User: The target is a DUF1018 domain-containing protein.

Target sequence: MNRINPDIDIIADLLKAVLQARPDDAFCSSLLHQYQERGGLSKKQLEGLLGKASKFTDAPPGKLATLEAIILKKHTNHRSVVTTPTPQEQEADDSPQKIEAILQKYPGHKRVLFFKMKADKREPLSVVEKTELDKFAKLLLKP

Starting minibinder sequence: PSDKEIAEMMYDRIERDFDNMGEGERRRMAEEIAEFAMKYKGKFEDINFEYLFKELLGGKDKFIMLSMLDVLIHILSQ

This is the structural model for those sequences.
């Protein structure tokens, strides 16, 4: 899906820059397609992108450093328990957990109460609403 | 008026009028919210202040502003 601020989407920018320099790069072509469909890449895929962007583009050092920081903060899938392949694992939606955690701390939070009311009615949150909830969680639920 | 009453007035104003506010007024309200956050910093638990101040910059995110005002009103009600 489309990102809200494409001008600051360094992953998409670097993928496109590699493909502009090397139009037949199958690795980055596959990653761009996957990124546009799923909105994310694995840590290993991002490491590959960093290497290609460093070698084959004139990408600003700041963008490469930002990508490296994203890679360092991203956990590999290193869970000790066996994970079943489910859509939630790849596109994890922890909206109910975020809603509950925020309301436990701030039970009068009007926007999150609205989200809880939709969840209680089994109404899905929109993409915009999920983005808002993620921002509230980042603000109020310190990682 | 008390700081709680100010926060409640700001919440109501932003909730109703954000889209009709000029950029200057939005920025001024964002600055006042930031001042409240600093004034009551010791009463917050687990607030990401770096994220808060980045998202408040320029007064562009209505729901971050409202979210922080909800938190401030909660704290000021205790």
């Amino acid at each position: 899906m489309n990102r809200i601020n494409p001008d600051i989407d360094i992953i998409a920018d670097l993928l496109k820059a590699v493909l502009q320099a090397r139009p037949d790069d199958a690795f980055c072509s596959s990653l761009l397609h996957q990124y546009q469909e799923r909105g994310g890449l694995s840590k290993k895929q991002l490491e590959g992108l960093l290497g290609k962007a460093s070698k084959f583009t004139d990408a600003p050092p700041g963008k490469l450093a930002t990508l490296e920081a994203i890679i360092l903060k991203k956990h590999t899938n290193h869970r000790s328990v066996v994970t079943t392949p489910t859509p939630q694992e790849q596109e994890a939606d922890d909206s109910p957990q975020k809603i509950e955690a925020i309301l436990q701390k701030y039970p009068g939070h009007k926007r999150v109460l609205f989200f809880k009311m939709k969840a209680d009615k089994r109404e899905p949150l929109s993409v915009v609403e999920k983005t808002e909830l993620d921002k509230f969680a980042k603000l109020l639920l310190k990682p | 008026p008390s700081d709680k009453e100010i926060a409640e007035m700001m919440y109501d104003r932003i909730e109703r009028d954000f889209d009709n506010m000029g950029e200057g007024e939005r920025r001024r309200m964002a600055e006042e919210i930031a001042e409240f956050a600093m004034k009551y910093k010791g009463k917050f638990e687990d607030i990401n202040f770096e994220y808060l101040f980045k998202e408040l910059l320029g007064g562009k995110d209505k729901f971050i502003m409202l979210s922080m005002l909800d938190v401030l009103i909660h704290i000021l009600s205790q």

All structures and binding effects here are predictions, as none of these binders has been made or tested.

The first mutant combines Y11D and S67F. Binder Y11 rests against target K110, while binder S67, in helix 4, hydrogen-bonds to target H109 and touches F136. Is this pair likely to harm binding?

Model: Yes, it is likely very harmful, and no reliable binding pose emerges. Phenylalanine cannot make serine's side-chain hydrogen bond and may be too large for the space, though Y11D could share the blame.

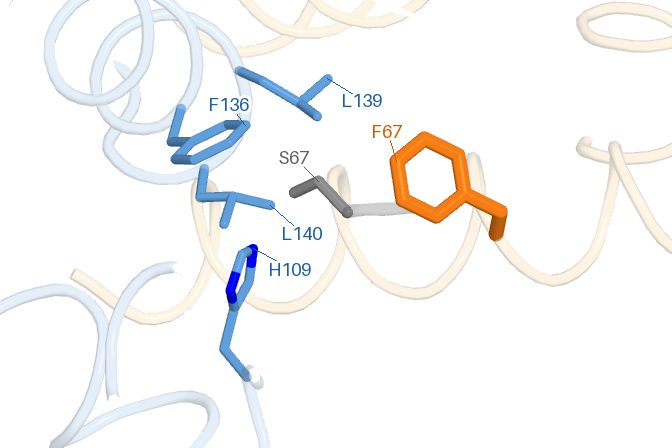
S67F beside target H109, F136, L139 and L140, with the old side chain gray, the new one orange and target residues blue. Each close-up shows one of several predicted models, with close polar atoms joined by dashes; the text goes by what most predictions agree on, which may be fewer bonds.

User: Binder Y11, in helix 1, touches target K110, and binder L52, in helix 3, touches target L139. Would you expect Y11F with L52S to destabilise the complex?

Model: Yes, the complex is likely destabilised. Both new residues keep those partners, and binder M68 now reaches target L139. Phenylalanine preserves the ring, so the likelier cost is small, polar serine covering a hydrophobic leucine poorly.

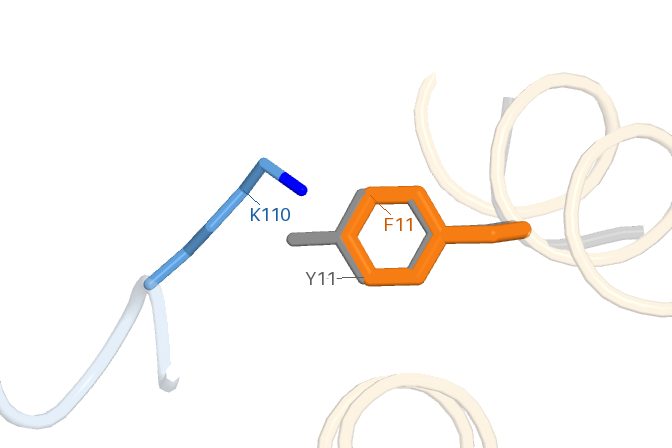
Y11F beside target K110.

User: Binder loop residue D46 forms a salt bridge with target K105, and packs against K142 with a backbone hydrogen bond. Binder F63, in helix 4, touches target R111, E132 and F136. How does binding shift, if at all, with D46L and F63L?

Model: Predicted binding shifts downward. L46 keeps only the backbone bond, L63 no longer reaches target R111, and binder D70 loses its salt bridge to target K110. The lost charge pairs may explain the decline, but neither mutation is isolated.

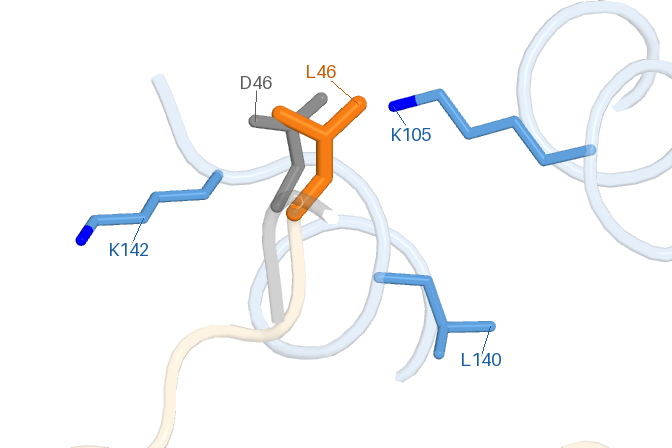
D46L with target K105, L140 and K142.

User: S67D and D70F both alter helix 4. Binder S67 contacts target H109 and F136. Binder D70 touches target H109 and holds K110 through a salt bridge and a hydrogen bond to its backbone. Claim: this mutant and the parent sequence bind about equally. True or false?

Model: False; the mutant is predicted to bind far worse and cannot be placed with confidence. Phenylalanine can make neither of D70's polar bonds, and aspartate at 67 may bury a charge beside target F136.

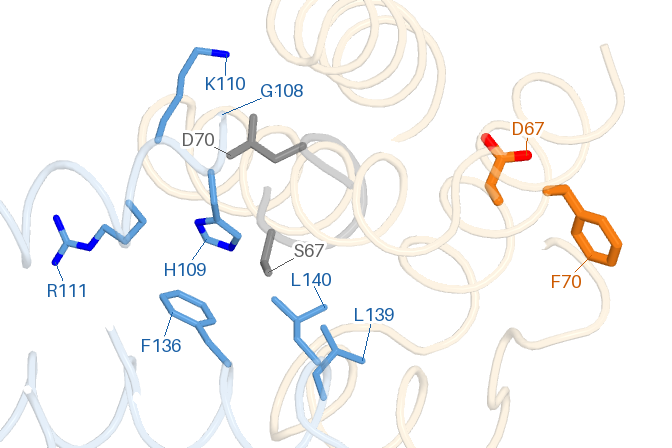
D70F and S67D with target H109, K110, F136 and their neighbours.

User: The backbone of binder loop residue E45 hydrogen-bonds to target K105, and binder Y51, in helix 3, lies across target K135, K138 and L139. Is E45I with Y51E deleterious to binding?

Model: Yes, it is predicted to be strongly deleterious, leaving no dependable pose. Glutamate might seem suited to the lysines, but it probably cannot replace a broad ring lying against leucine and the lysines' hydrocarbon stems. E45I may also contribute.

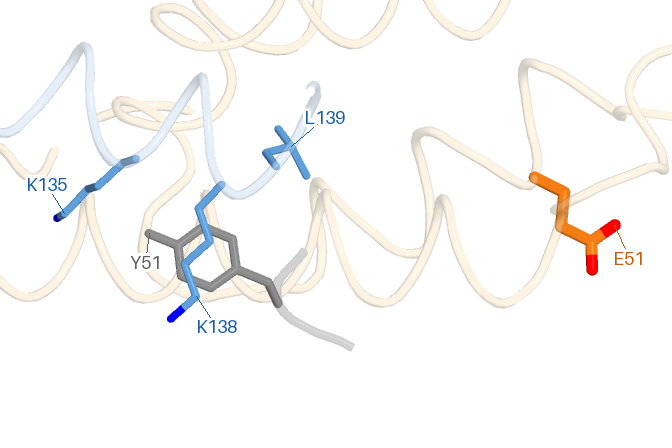
Y51E with target K135, K138 and L139.

User: Binder D70 grips target H109 and K110, and its helix neighbour V71 sits against target Y106 and L140. Is D70W with V71Y likely to be harmful?

Model: Yes, likely severely so. The modelled complex is too uncertain to show contacts, but two large aromatics plausibly crowd this face of helix 4 while removing the charge that pairs with target K110.

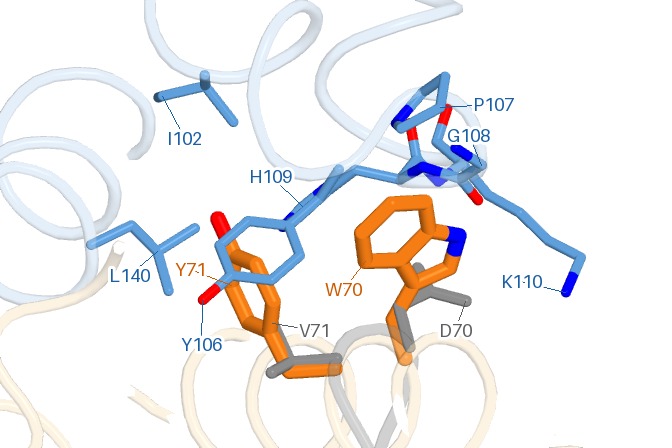
D70W and V71Y among target residues including Y106, H109, K110 and L140.

User: Binder R26, in helix 2, has no lasting target contact, whereas binder D46 engages target K105 and K142. Would you expect R26K with D46G to destabilise the complex?

Model: Yes, it is likely greatly destabilised. The binder shifts, K26 still has no partner, and G46 only grazes the target's C-terminal end. Binder N48 stops packing against target L139, and binder E55 and D70 lose their salt bridges to target K135 and K110. Glycine may both remove an anchor and loosen the loop.

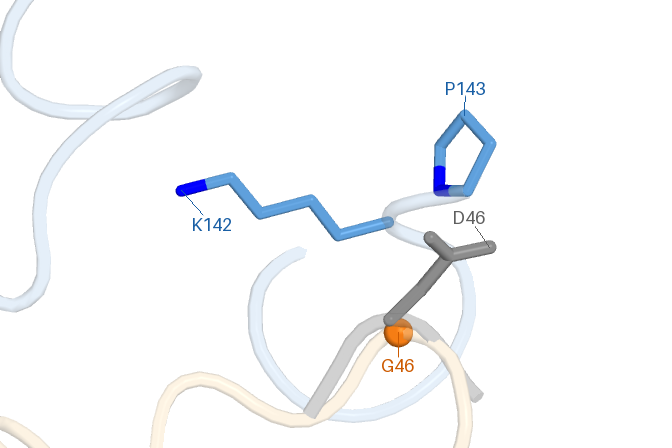
D46G near target K142 and P143.

User: Binder loop residue F44 has no steady partner on the target, and binder F63 meets target R111, E132 and F136. Can you tell me how binding shifts, if at all, with F44M and F63S?

Model: It is predicted to shift upward, so this mutant becomes the parent sequence. M44 makes no steady contact, S63 touches only target E132 and F136, and binder E55 loses its salt bridge to target K135. These contacts do not explain the gain. A small polar residue may suit the charged surroundings of 63, or methionine may help the loop settle.

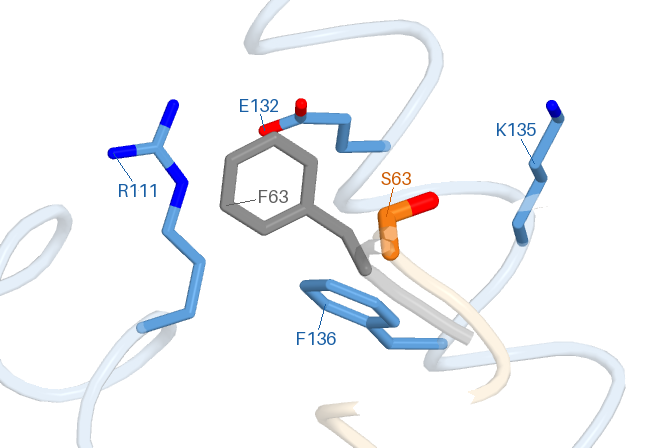
F63S with target R111, E132, K135 and F136.

User: Binder M44 lacks a target partner, while binder D70 touches target H109 and K110 and bonds to the latter's backbone. Claim: the mutant with M44E and D70E binds about as well as the new parent sequence. True or false?

Model: False; computed binding is far worse, with no trustworthy pose. D70E keeps the charge, but its extra carbon may misplace the hydrogen bond. A charge at 44 could also disturb the loop.

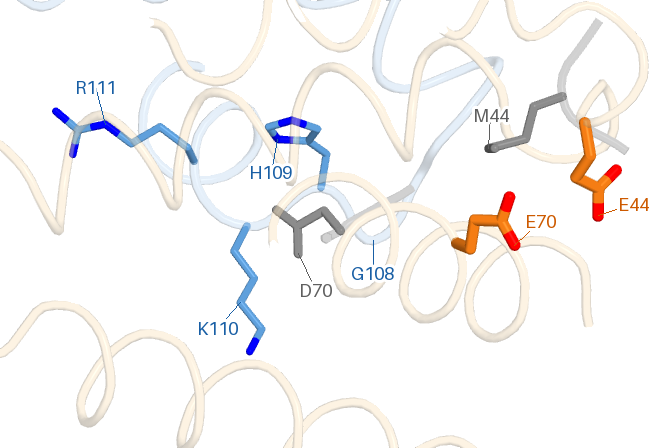
D70E and M44E, with target G108, H109, K110 and R111.

User: Binder loop residue N48 hydrogen-bonds to the backbones of target K138 and L139, and binder D70 to that of target K110. Is N48W with D70L deleterious?

Model: Yes, the prediction is strongly deleterious, and the binder finds no convincing position. Both mutations replace short polar groups with hydrophobic bulk, which probably leaves target backbone groups without partners.

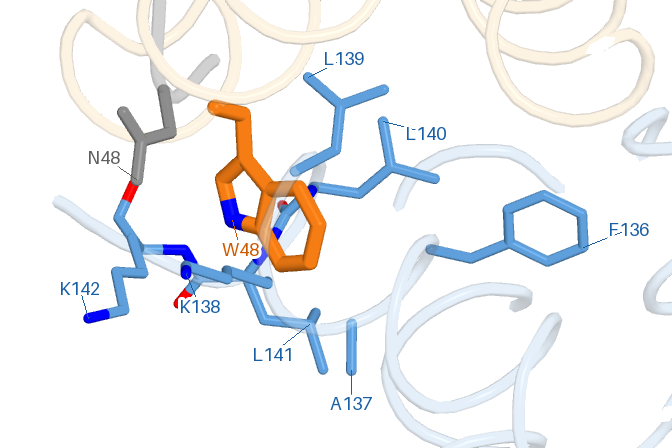
N48W beside the target stretch from F136 to K142.

User: Binder N48 also nestles against target L139, and binder I64, in helix 4, against target K135. Is N48K with I64W likely to harm binding?

Model: Yes, likely a great deal, and no clear pose remains. Lysine brings positive charge to a lysine-rich surface and cannot mimic asparagine's amide, while tryptophan may overfill position 64. Either could be responsible.

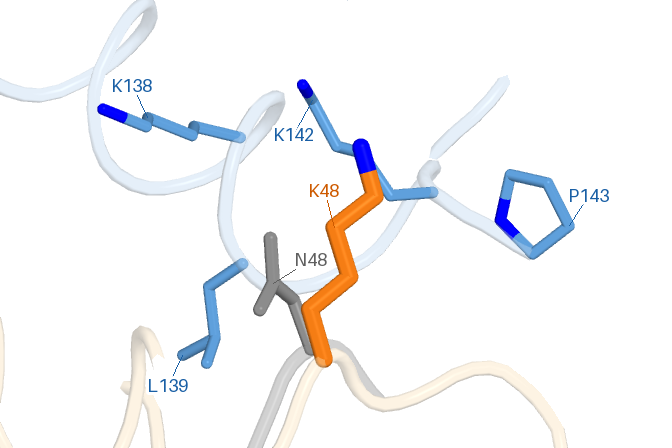
N48K with target K138, L139, K142 and P143.

User: Binder I64 touches target K135, and binder H74, further along helix 4, leans on target Y106. Would you expect I64R with H74W to destabilise the complex?

Model: Yes, it is likely much less stable, with no reliable contacts to inspect. Arginine could repel target K135, and tryptophan may not fit where the smaller histidine ring does.

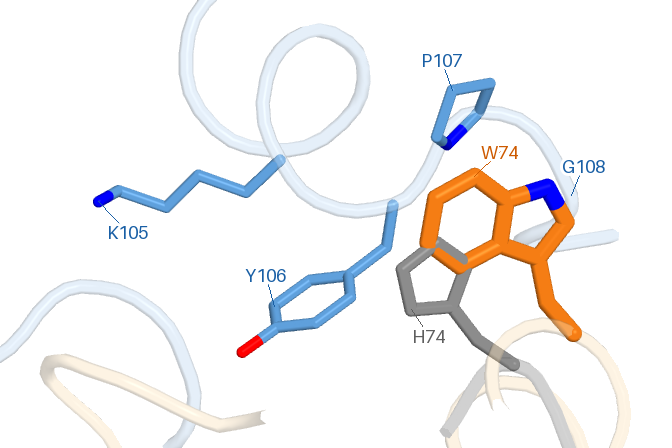
H74W with target K105, Y106, P107 and G108.

User: Binder S67 hydrogen-bonds to target H109 and touches F136, and binder D70 bonds to the backbone of target K110. How does binding shift, if at all, with S67M and D70E?

Model: Modelled binding shifts sharply downward, and the pose becomes uncertain. Methionine probably crowds the serine's site and forfeits its bond. Both mutants containing D70E fare badly, which suggests that length matters at 70, although each carries another mutation.

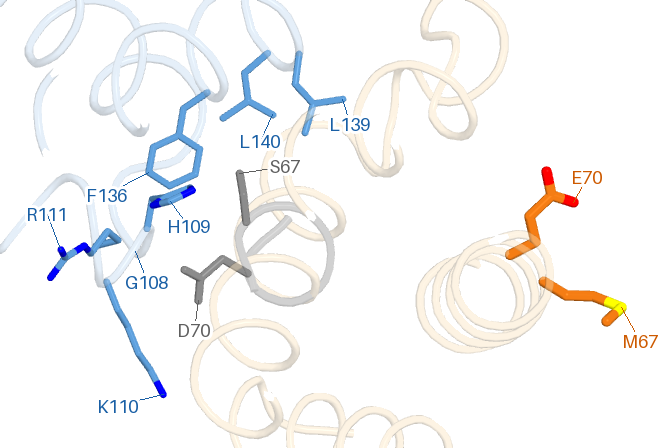
S67M and D70E among target residues including H109, K110 and F136.

User: Binder D46 pairs with target K105, and binder H74 contacts target Y106. Claim: D46N with H74M leaves binding about equal to the parent sequence's. True or false?

Model: False; it is expected to bind far worse, without a well-defined pose. Asparagine has roughly aspartate's shape but no charge for a salt bridge, and methionine offers no ring to target Y106. Both losses may matter.

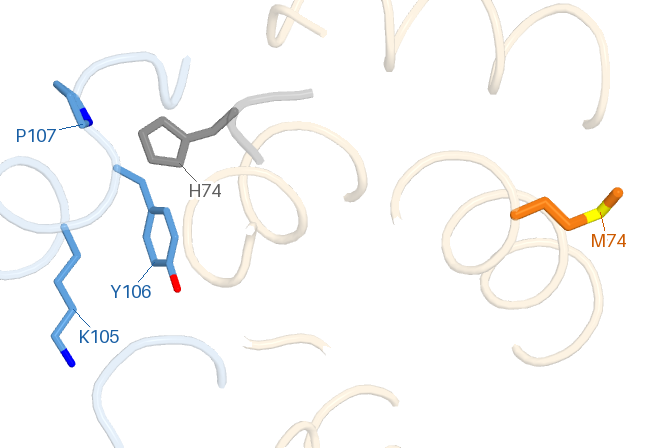
H74M with target K105, Y106 and P107.

User: In the current parent sequence, neither M44 nor E45 in the binder's loop keeps steady contact with the target. Is M44L with E45P deleterious?

Model: No, it is predicted to be advantageous, and both mutations join F63S in the parent sequence. Neither new residue gains a steady partner. Elsewhere, binder S67 adds packing against target H109 and binder H74 against target P107, while binder N48 loses its bond to target K138. The benefit seems indirect, perhaps from proline stiffening the loop or leucine supporting the fold.

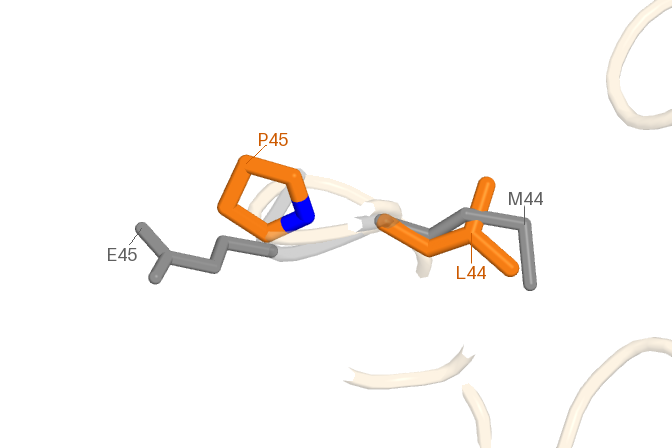
E45P and M44L in the binder, with no target residue near enough to draw.

User: Binder K54, in helix 3, has no regular target contact, and binder H74 now touches target Y106 and P107. Is K54R with H74R likely to be harmful?

Model: Yes, likely very harmful. R54 still has no partner, R74 keeps target Y106 but loses P107, and binder D70 loses its salt bridge to target K110. A long, positive side chain at 74 may unsettle helix 4 against this lysine-flanked target loop, though K54R cannot be excluded.

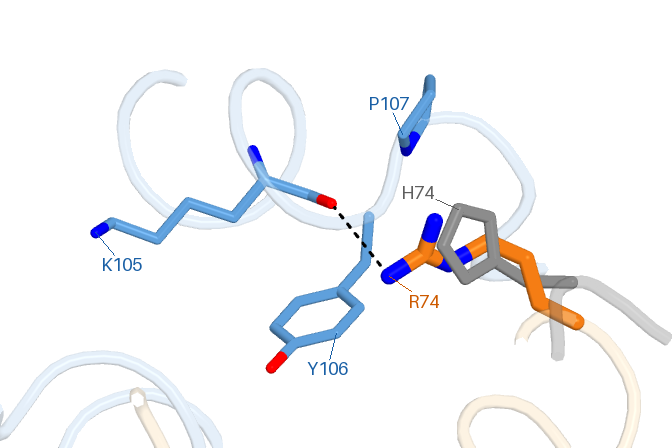
H74R with target K105, Y106 and P107.

User: Binder Y11 rests on target K110, and binder K54 has no steady partner. Would you expect Y11T with K54L to destabilise the complex?

Model: No, stability likely stays about the same, and the parent sequence is kept. The pose moves, T11 only brushes target K110, and L54 makes no lasting contact. Binder E15 gains a salt bridge to target K110, and binder D46 and D70 add packing against target K142 and K110, which may offset the missing ring.

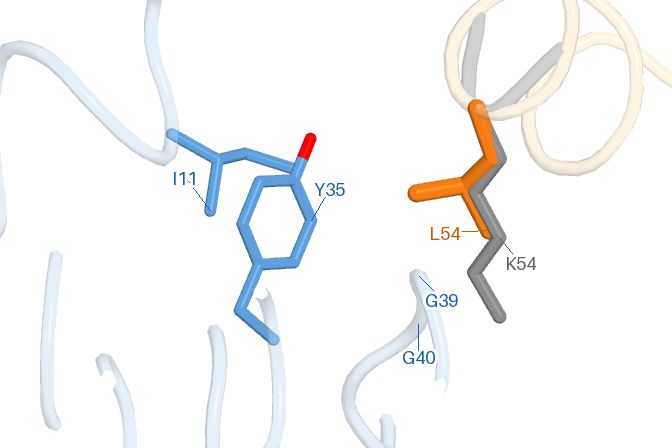
K54L with target I11, Y35, G39 and G40.

User: Which design is best overall, and what does this target want from a binder?

Model: The best carries F44L, E45P and F63S. It is predicted to bind far better than the start, with a confidently modelled interface.

Final sequence: PSDKEIAEMMYDRIERDFDNMGEGERRRMAEEIAEFAMKYKGKLPDINFEYLFKELLGGKDKSIMLSMLDVLIHILSQ

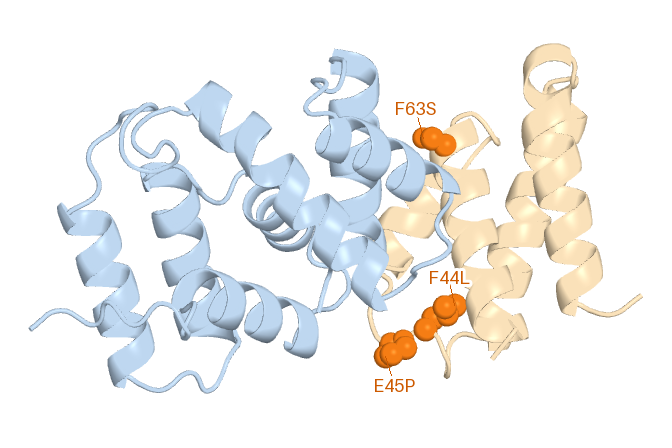
The final complex, with the target pale blue, the binder pale orange and side chains that differ from the start as orange spheres.

The predictions favor acidic residues facing the target's lysines: binder D46, D61 and D70 pair with target K105, K135 and K110. They also favor hydrophobic cover, with binder Y51 and L52 on target L139, binder I47 and V71 on target L140, and binder I64 along target K135. Compact polar residues complete the fit: binder N48 at target L139, binder S67 at target H109, and binder H74 at target Y106 and P107.

Because the mutations come in pairs, preferences at single positions are inferences. On the binder, serine appears sufficient at 63, leucine and proline suit 44 and 45, and the ring at 11 seems dispensable. The predictions argue against removing the charge at 46, replacing aspartate at 70 even with glutamate, putting glutamate at 51 or serine at 52, and adding bulk or positive charge at 48, 64 or 74. They likewise favor keeping 67 and 71 small.